Researcher: The target is a Roadblock/LAMTOR2 domain-containing protein from Rubrobacteraceae.

Target sequence: MAEGGATGGVGELEGVLENLRALSGEVTTAAVLSGDGEIRGSTLPPGVDRERYAAMLAALAGIARRISRENGGSGFVQVRIREEGGYVLLVGLEGGETLAATTGPDARVGLVLYDMRNVRAEIKRILGTGDGDSGDEASEIGGPGERKQ

Starting minibinder sequence: MKRYKFTLGGVEVEVEAKDAKTNDPEKARKIVFRELDTFKKILGDVELESEELYFRELVRQLRAA

Backbone model:
């Protein structure tokens, strides 16, 4: 009973995001946005209004997702958004979630996007509590209405 | 896999979509304009000279945060 249930996936997720930022050397911030528009984890400093930041990310991800759907697609693989001071980069995750990163204007965004895509599997495992592939069906739910197996 | 490129308010956007079948840049711009009220609410007391600048300012603030 007294186990360390304090290792929530959020702390491990933020470690992955900090590693992405450190290895890239060009990423200013990184965040994961849920399909519901909440930040699941980020490298944002404490002074940033996280709810407002989440709303801005959700607006951009929603636009990208809508562009895909209205052209017959099923979501986005990635998004590049360039303005004078740098980039906002989005990479689609499963379940309608989004990995986001921001950079300055001189970033090698192809390399940043490559690194972002490479961490998708680890982020997915962390958010699914490390075993989403076996949890609900294989462990015990036992089909509708049954609990044996 | 289709890529949708457009520029709005000086901001260049490229969306790489899954399984999309058409390439209609005007549809992409329309989708951004549908979100202008949302951008205005997020941005608060900002008044800008054109609707495209709300998109630019939202991107700028997100990147600079």
């Amino acid at each position: 009973m007294a186990e360390g249930g304090a290792t929530g996936g959020v702390g491990e997720l933020e470690g992955v995001l900090e590693n992405l930022r450190a290895l890239s050397g060009e990423v200013t911030t990184a965040a994961v946005l849920s399909g519901d528009g909440e930040i699941r984890g980020s490298t944002l400093p404490p002074g940033v209004d996280r709810e407002r930041y989440a709303a801005m990310l959700a607006a951009l991800a929603g636009i990208a997702r809508r562009i895909s759907r209205e052209n017959g697609g099923s979501g986005f693989v990635q998004v590049r958004i360039r303005e004078e001071g740098g980039y906002v980069l989005l990479v689609g995750l499963e379940g309608g979630e989004t990995l986001a990163a921001t950079t300055g204007p001189d970033a090698r965004v192809g390399l940043v996007l490559y690194d972002m895509r490479n961490v998708r599997a680890e982020i997915k495992r962390i958010l699914g509590t490390g075993d989403g592939d076996s949890g609900d069906e294989a462990s015990e739910i036992g089909g509708p209405g049954e609990r044996k197996q | 896999m289709k890529r949708y490129k457009f520029t709005l308010g000086g901001v260049e956007v490229e969306v790489e979509a899954k399984d999309a079948k058409t390439n209609d840049p005007e549809k992409a711009r329309k989708i951004v304009f549908r979100e202008l009220d949302t951008f205005k609410k997020i941005l608060g007391d900002v008044e800008l000279e054109s609707e495209e600048l709300y998109f630019r300012e939202l991107v700028r603030q997100l990147r600079a945060a």

Modeller: All structures and binding effects here are computed, not measured.

Researcher: What is the predicted effect of the binder swaps E16Q+L58P on binding?

Modeller: Strongly negative, so the starting design remains the baseline. There, E16 in the binder's second strand makes backbone hydrogen bonds with target V77 and Q78, while L58 in its second helix rests against target M56 and L60. The variant cannot be placed reliably, so its contacts are unknown. Proline disrupts helices, making L58P the likelier cause, though this step does not separate the swaps.

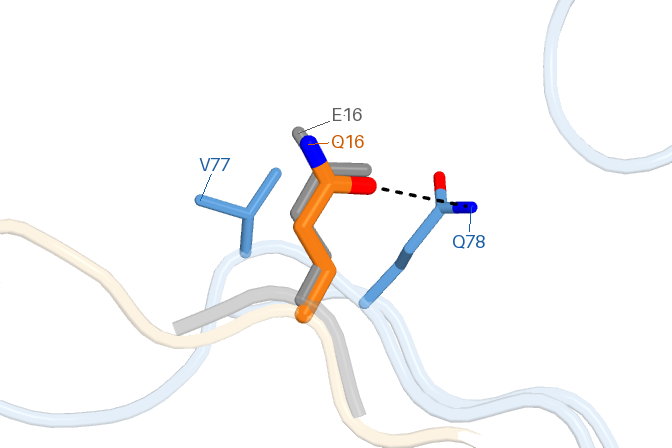
E16Q beside target V77 and Q78, with the old side chain gray, the new one orange and target residues blue. These views use one predicted model apiece and draw its polar contacts as dashes; the text follows the consensus of the predictions, so the two can differ.

Researcher: Could F6V+K27H boost predicted affinity?

Modeller: No, it likely stays level, and neither swap is kept. In the first strand, the smaller valine loses phenylalanine's contact with target I67. In the first helix, lysine hydrogen-bonds to the backbone of target E70, and histidine both bonds to and lies against that residue. Binder I31 also loses contact with target I63.

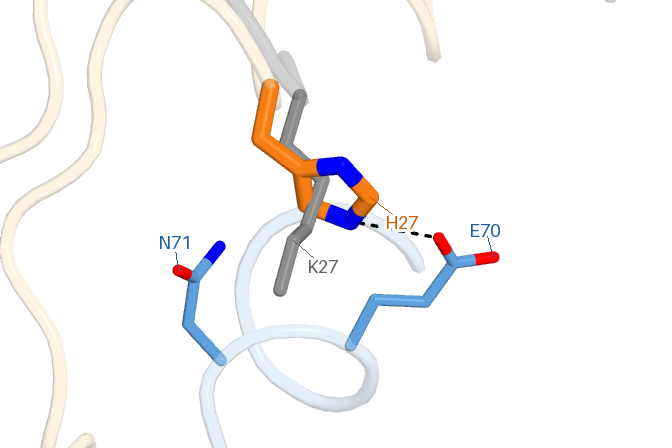
K27H beside target E70 and N71.

Researcher: Is V13L+V59I expected to enhance or reduce affinity?

Modeller: It is expected to do neither, so the baseline stands. Either side chain at binder position 13 meets target I81. Isoleucine at 59 keeps valine's contacts with target I81 and E83 and adds L60. A few contacts appear around the binder's C-terminus, while its F6 leaves target I67.

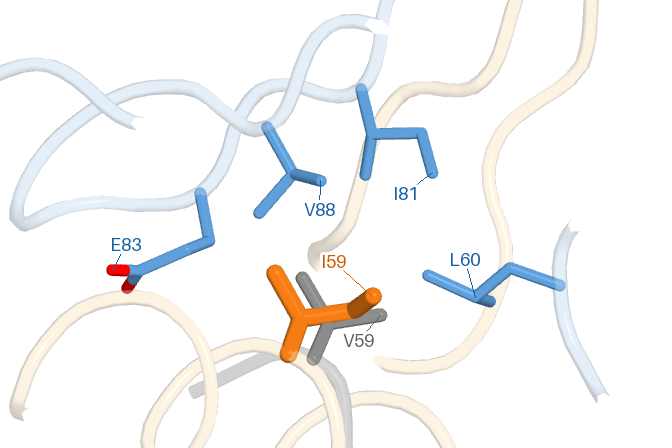
V59I with target L60, I81, E83 and V88.

Researcher: How does M1N+R34E+R63I affect predicted binding?

Modeller: Positively, and this becomes the baseline. R34 in the binder's first helix pairs with target E70 but sits near the positive target R66. Glutamate turns that repulsion into a salt bridge with R66. At binder position 63, isoleucine gives up arginine's salt bridge to target E83 and hydrogen bond to G85, but extends the packing from E83, G85 and G86 to Y87 and V88. Binder N1 only grazes target V77, which methionine rests on. Better charge matching and broader packing are both plausible causes.

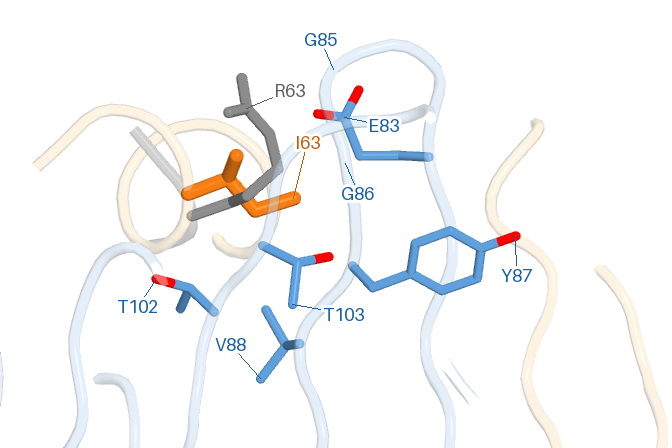
R63I among target E83, G85, G86, Y87 and V88.

Researcher: Could F39I+F55M strengthen the modelled binding?

Modeller: Yes, it likely does, and both swaps carry forward. F39 in the first helix lies against target A59 and I63, whereas isoleucine just brushes target I63. F55 in the second helix rests on target L60, whereas methionine only skims L60 and I81. Binder L62 gains a backbone hydrogen bond to target Y53, and binder R60 leaves target E83. With less direct packing at both swapped positions, the contacts do not readily explain the gain.

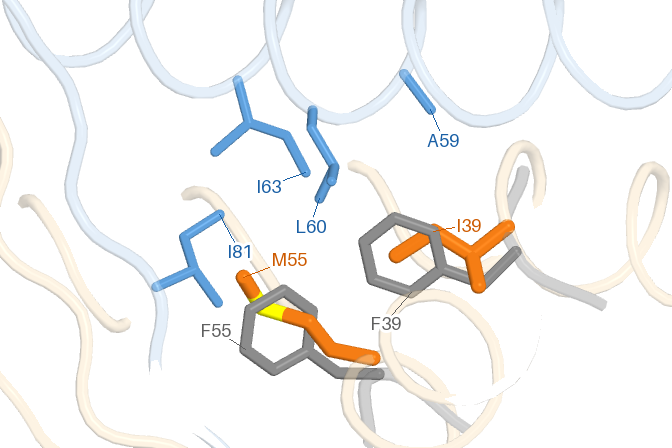
F39I+F55M with target A59, L60, I63 and I81.

Researcher: Should we expect L58A to raise or lower affinity?

Modeller: It is expected to lower it, so leucine stays. Leucine covers target M56 and L60, while alanine scarcely reaches M56. Backbone hydrogen bonds from binder I42 and L62 to target R52 and Y53, respectively, also disappear. Since this swap comes alone, it suggests that this hydrophobic face of the target helix needs a sizeable nonpolar partner.

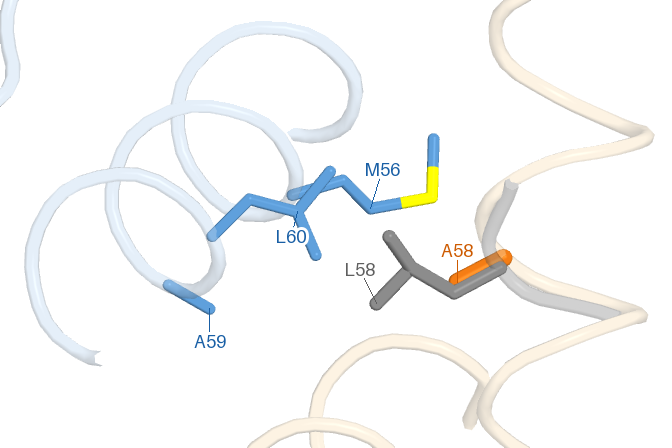
L58A facing target M56, A59 and L60.

Researcher: What is the computed effect of L58F+V59I on binding?

Modeller: Neutral, leaving the baseline unchanged. Phenylalanine covers target M56 and L60 as leucine does, consistent with a need for nonpolar bulk rather than one exact shape. Isoleucine at 59 adds target V88 to valine's L60, I81 and E83, without a net benefit for the pair.

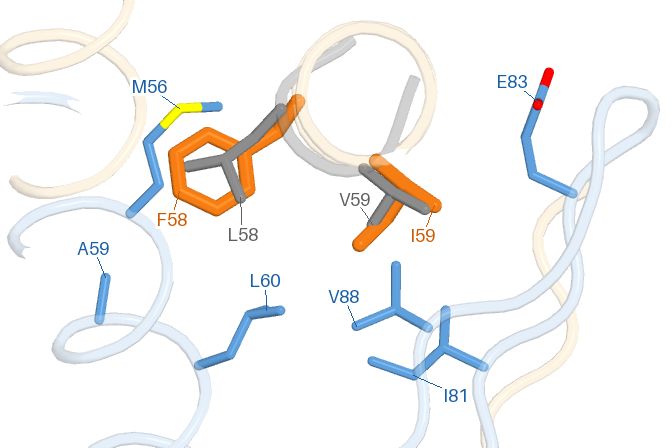
L58F+V59I with target M56, L60, I81, E83 and V88.

Researcher: Could Y4I increase predicted affinity?

Modeller: Yes, an increase is likely, and I4 joins the baseline. Tyrosine and isoleucine in this first-strand position both contact target I67 and N71. The differences lie elsewhere: binder D24 gains a backbone hydrogen bond to target N71, binder E16 and M55 settle against target Q78 and L60, and binder E12 loses its packing against target R82. Perhaps a smaller aliphatic side chain lets the binder seat more closely.

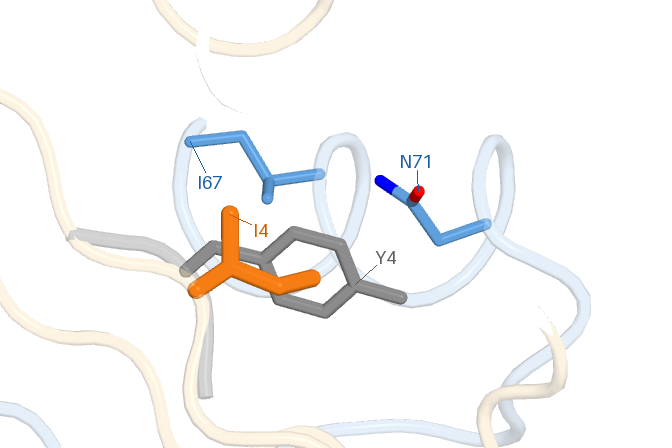
Y4I beside target I67 and N71.

Researcher: Is E35N+L36V+T38S expected to be affinity-enhancing or affinity-reducing?

Modeller: Neither is expected, and these first-helix swaps are dropped. Asparagine at 35 keeps glutamate's contact with target I63 but loses its salt bridge to target R66. Binder E34 still pairs with that arginine, which may cushion the loss. Binder positions 36 and 38 have no consistent target contact before or after.

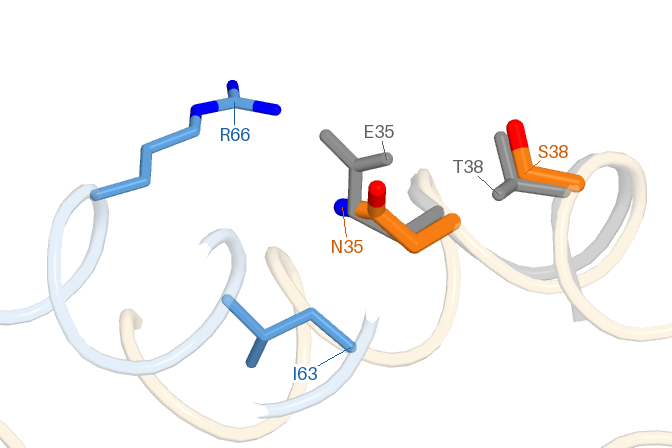
E35N+T38S with target I63 and R66.

Researcher: What effect does the binder swap I63F have on predicted binding?

Modeller: A neutral one, so isoleucine remains. Phenylalanine keeps the contacts from target G85 through V88 and trades E83 for T102. Binder R60 gains salt bridges to target E83 and E84, but binder V59 and L62 lose target I81 and L60, respectively. These shifts may offset one another.

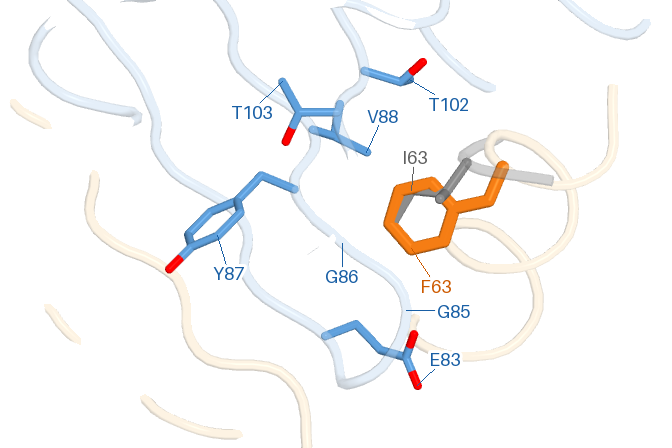
I63F among target E83, G85, G86, Y87, V88 and T102.

Researcher: Could F6M+I31M+L58M tighten the modelled binding?

Modeller: No, it likely stays level, and the baseline holds. Methionine at 6 loses phenylalanine's contact with target I67. At 31 it meets target R66, I67 and E70, as isoleucine does. At 58 it retains target M56 and L60 and adds A59, again suggesting that various large nonpolar side chains serve there.

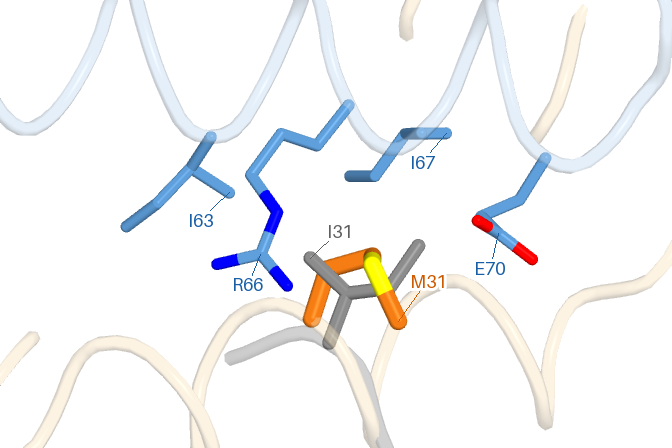
I31M with target I63, R66, I67 and E70.

Researcher: Which way is E14D+A20G+I63K expected to move affinity?

Modeller: Neither way, by the prediction, so none is kept. Aspartate at 14 preserves the backbone pairing with target R80 but loses glutamate's salt bridge. Alanine at 20 rests on target N71, while glycine only brushes N71 through G73. Lysine at binder position 63 still lies along target G85 through V88, exchanges E83 for T102 and hydrogen-bonds to the G85 backbone. Its long carbon chain may stand in for isoleucine.

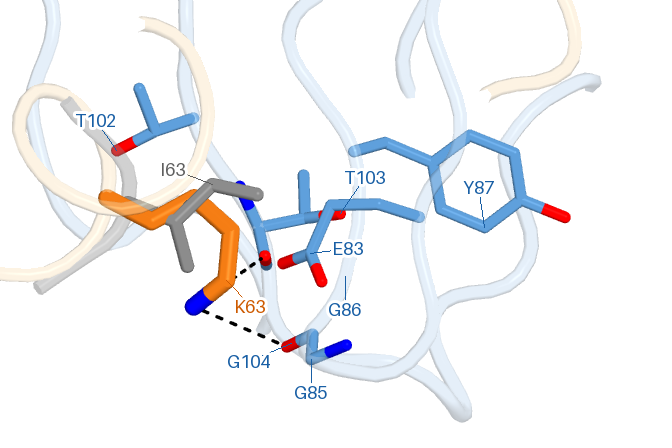
I63K among target E83, G85, G86, Y87 and T102.

Researcher: What is the predicted effect of E16D on binding?

Modeller: Neutral. The baseline keeps glutamate. Both residues lie against target V77 and Q78 and form the same backbone hydrogen bonds with them. Strand pairing uses main-chain atoms, which probably explains why shortening the side chain matters little.

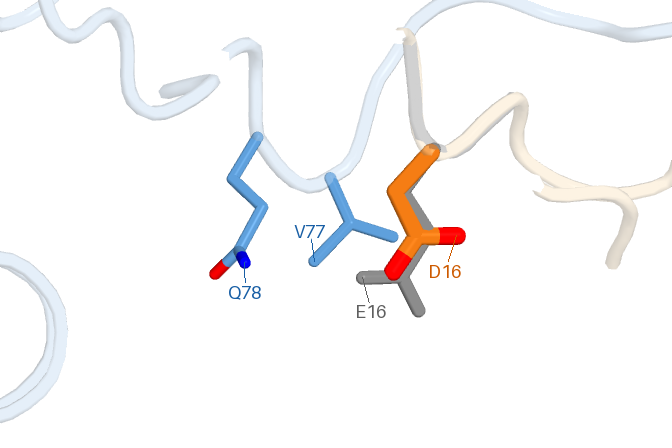
E16D beside target V77 and Q78.

Researcher: Could K21S+I31M+L62M boost computed affinity?

Modeller: No, it likely stays about the same, and the swaps are set aside. Serine keeps lysine's backbone bond with target N71, and binder position 31 again keeps its partners. Methionine at 62 fills leucine's site among target Y53, M56, L57, L60 and V88, a reasonable match for that largely nonpolar patch. Elsewhere, binder K18 slips off target V77.

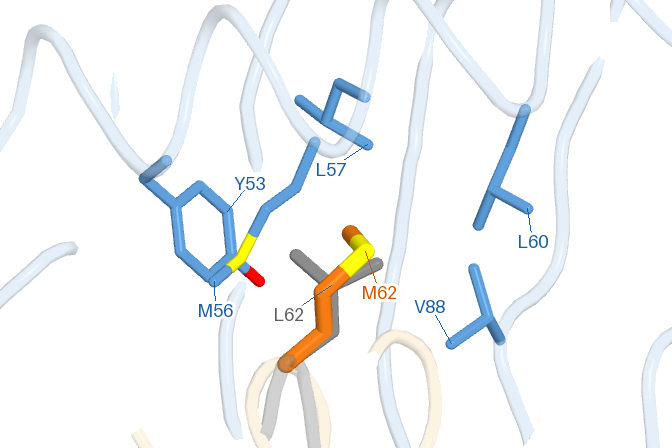
L62M among target Y53, M56, L57, L60 and V88.

Researcher: Is K18S+E35W expected to strengthen or weaken binding?

Modeller: It is expected to do neither, so the baseline stays. Serine in the binder loop loses lysine's contact with target V77 but preserves the backbone bonds to S74 and G75. Tryptophan gives up glutamate's salt bridge to target R66 and spreads from target I63 onto A59 and G62, possibly compensating with added packing.

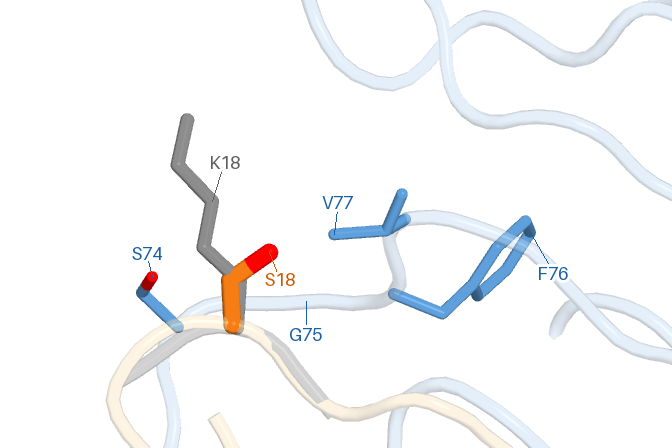
K18S beside target S74, G75, F76 and V77.

Researcher: What is the modelled effect of I4L+E12D+E16Y on binding?

Modeller: Neutral, and nothing carries forward. Leucine at 4 meets target I67 and N71 like isoleucine. Aspartate at 12 retains both the backbone pairing and the salt bridge with target R82. Even tyrosine at 16 preserves the contacts with target V77 and Q78, supporting a mainly backbone role there.

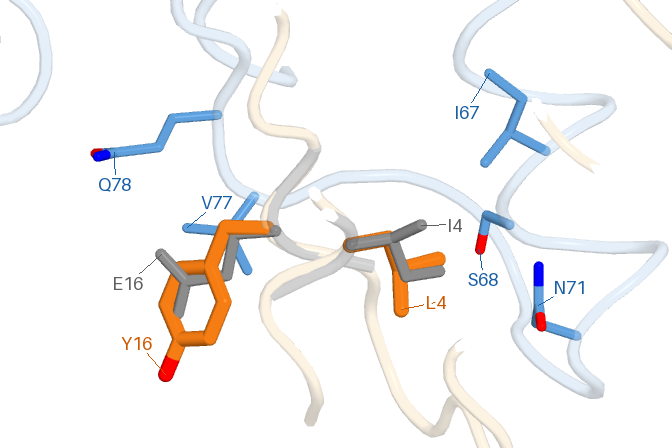
I4L+E16Y with target I67, S68, N71, V77 and Q78.

Researcher: Could T22K+V59I improve predicted affinity?

Modeller: No, it likely stays level, so this step leaves the baseline intact. Lysine keeps threonine's backbone pairing with target N71 but replaces an additional hydrogen bond with packing. Isoleucine at 59 again adds target V88. Elsewhere, binder E14 loses its salt bridge to target R80, binder K27 its hydrogen bond to target E70, and binder M55 its contact with target L60.

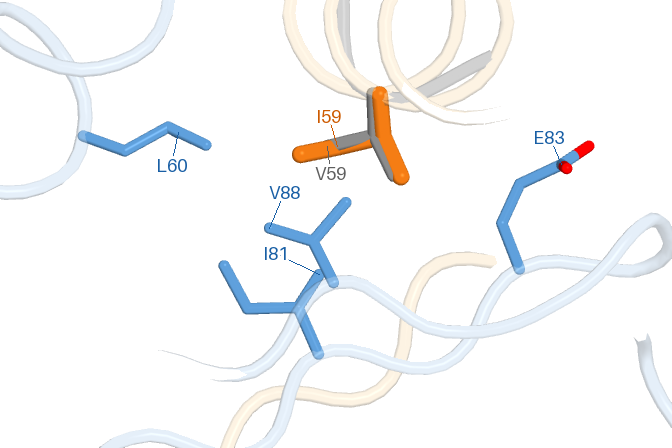
V59I beside target L60, I81, E83 and V88.

Researcher: Which design ranks highest overall?

Modeller: The one carrying M1N+Y4I+R34E+F39I+F55M+R63I. It is predicted to bind far better than the start, with a confidently modelled interface.

Its sequence is: NKRIKFTLGGVEVEVEAKDAKTNDPEKARKIVFEELDTIKKILGDVELESEELYMRELVRQLIAA

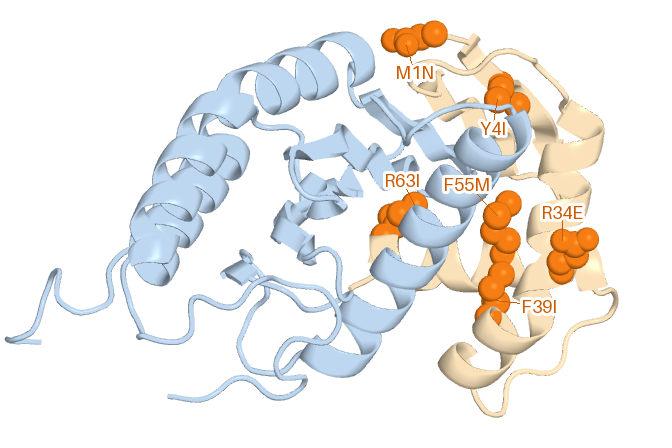
The whole final complex, with the target pale blue, the binder pale orange and side chains that differ from the start as orange spheres.

Researcher: What does this target want from a binder?

Modeller: The predictions favor a binder strand whose positions 12, 14 and 16 pair with the target backbone between V77 and R82, followed by a loop that hydrogen-bonds to target N71, S74 and G75. Several side chains along this stretch can vary while those backbone bonds persist.

On the binder's second helix, they favor a large nonpolar residue at 58, whether leucine, phenylalanine or methionine, against target M56 and L60. Valine or isoleucine at 59 and leucine or methionine at 62 extend that surface, while isoleucine, phenylalanine or lysine at 63 can cover target G85 through V88.

Near target I67, they favor an aliphatic residue over tyrosine at binder position 4, and accept isoleucine or methionine at 31. Glutamate at binder position 34, facing target R66, also appears favorable, as do binder I39 and M55, although each is supported only as part of a group of swaps.

The clearest thing to avoid is shrinking binder position 58 to alanine. Proline there and a positive charge facing target R66 are probably unfavorable too. Extra contacts alone, such as those from isoleucine at 59, do not reliably improve predicted binding.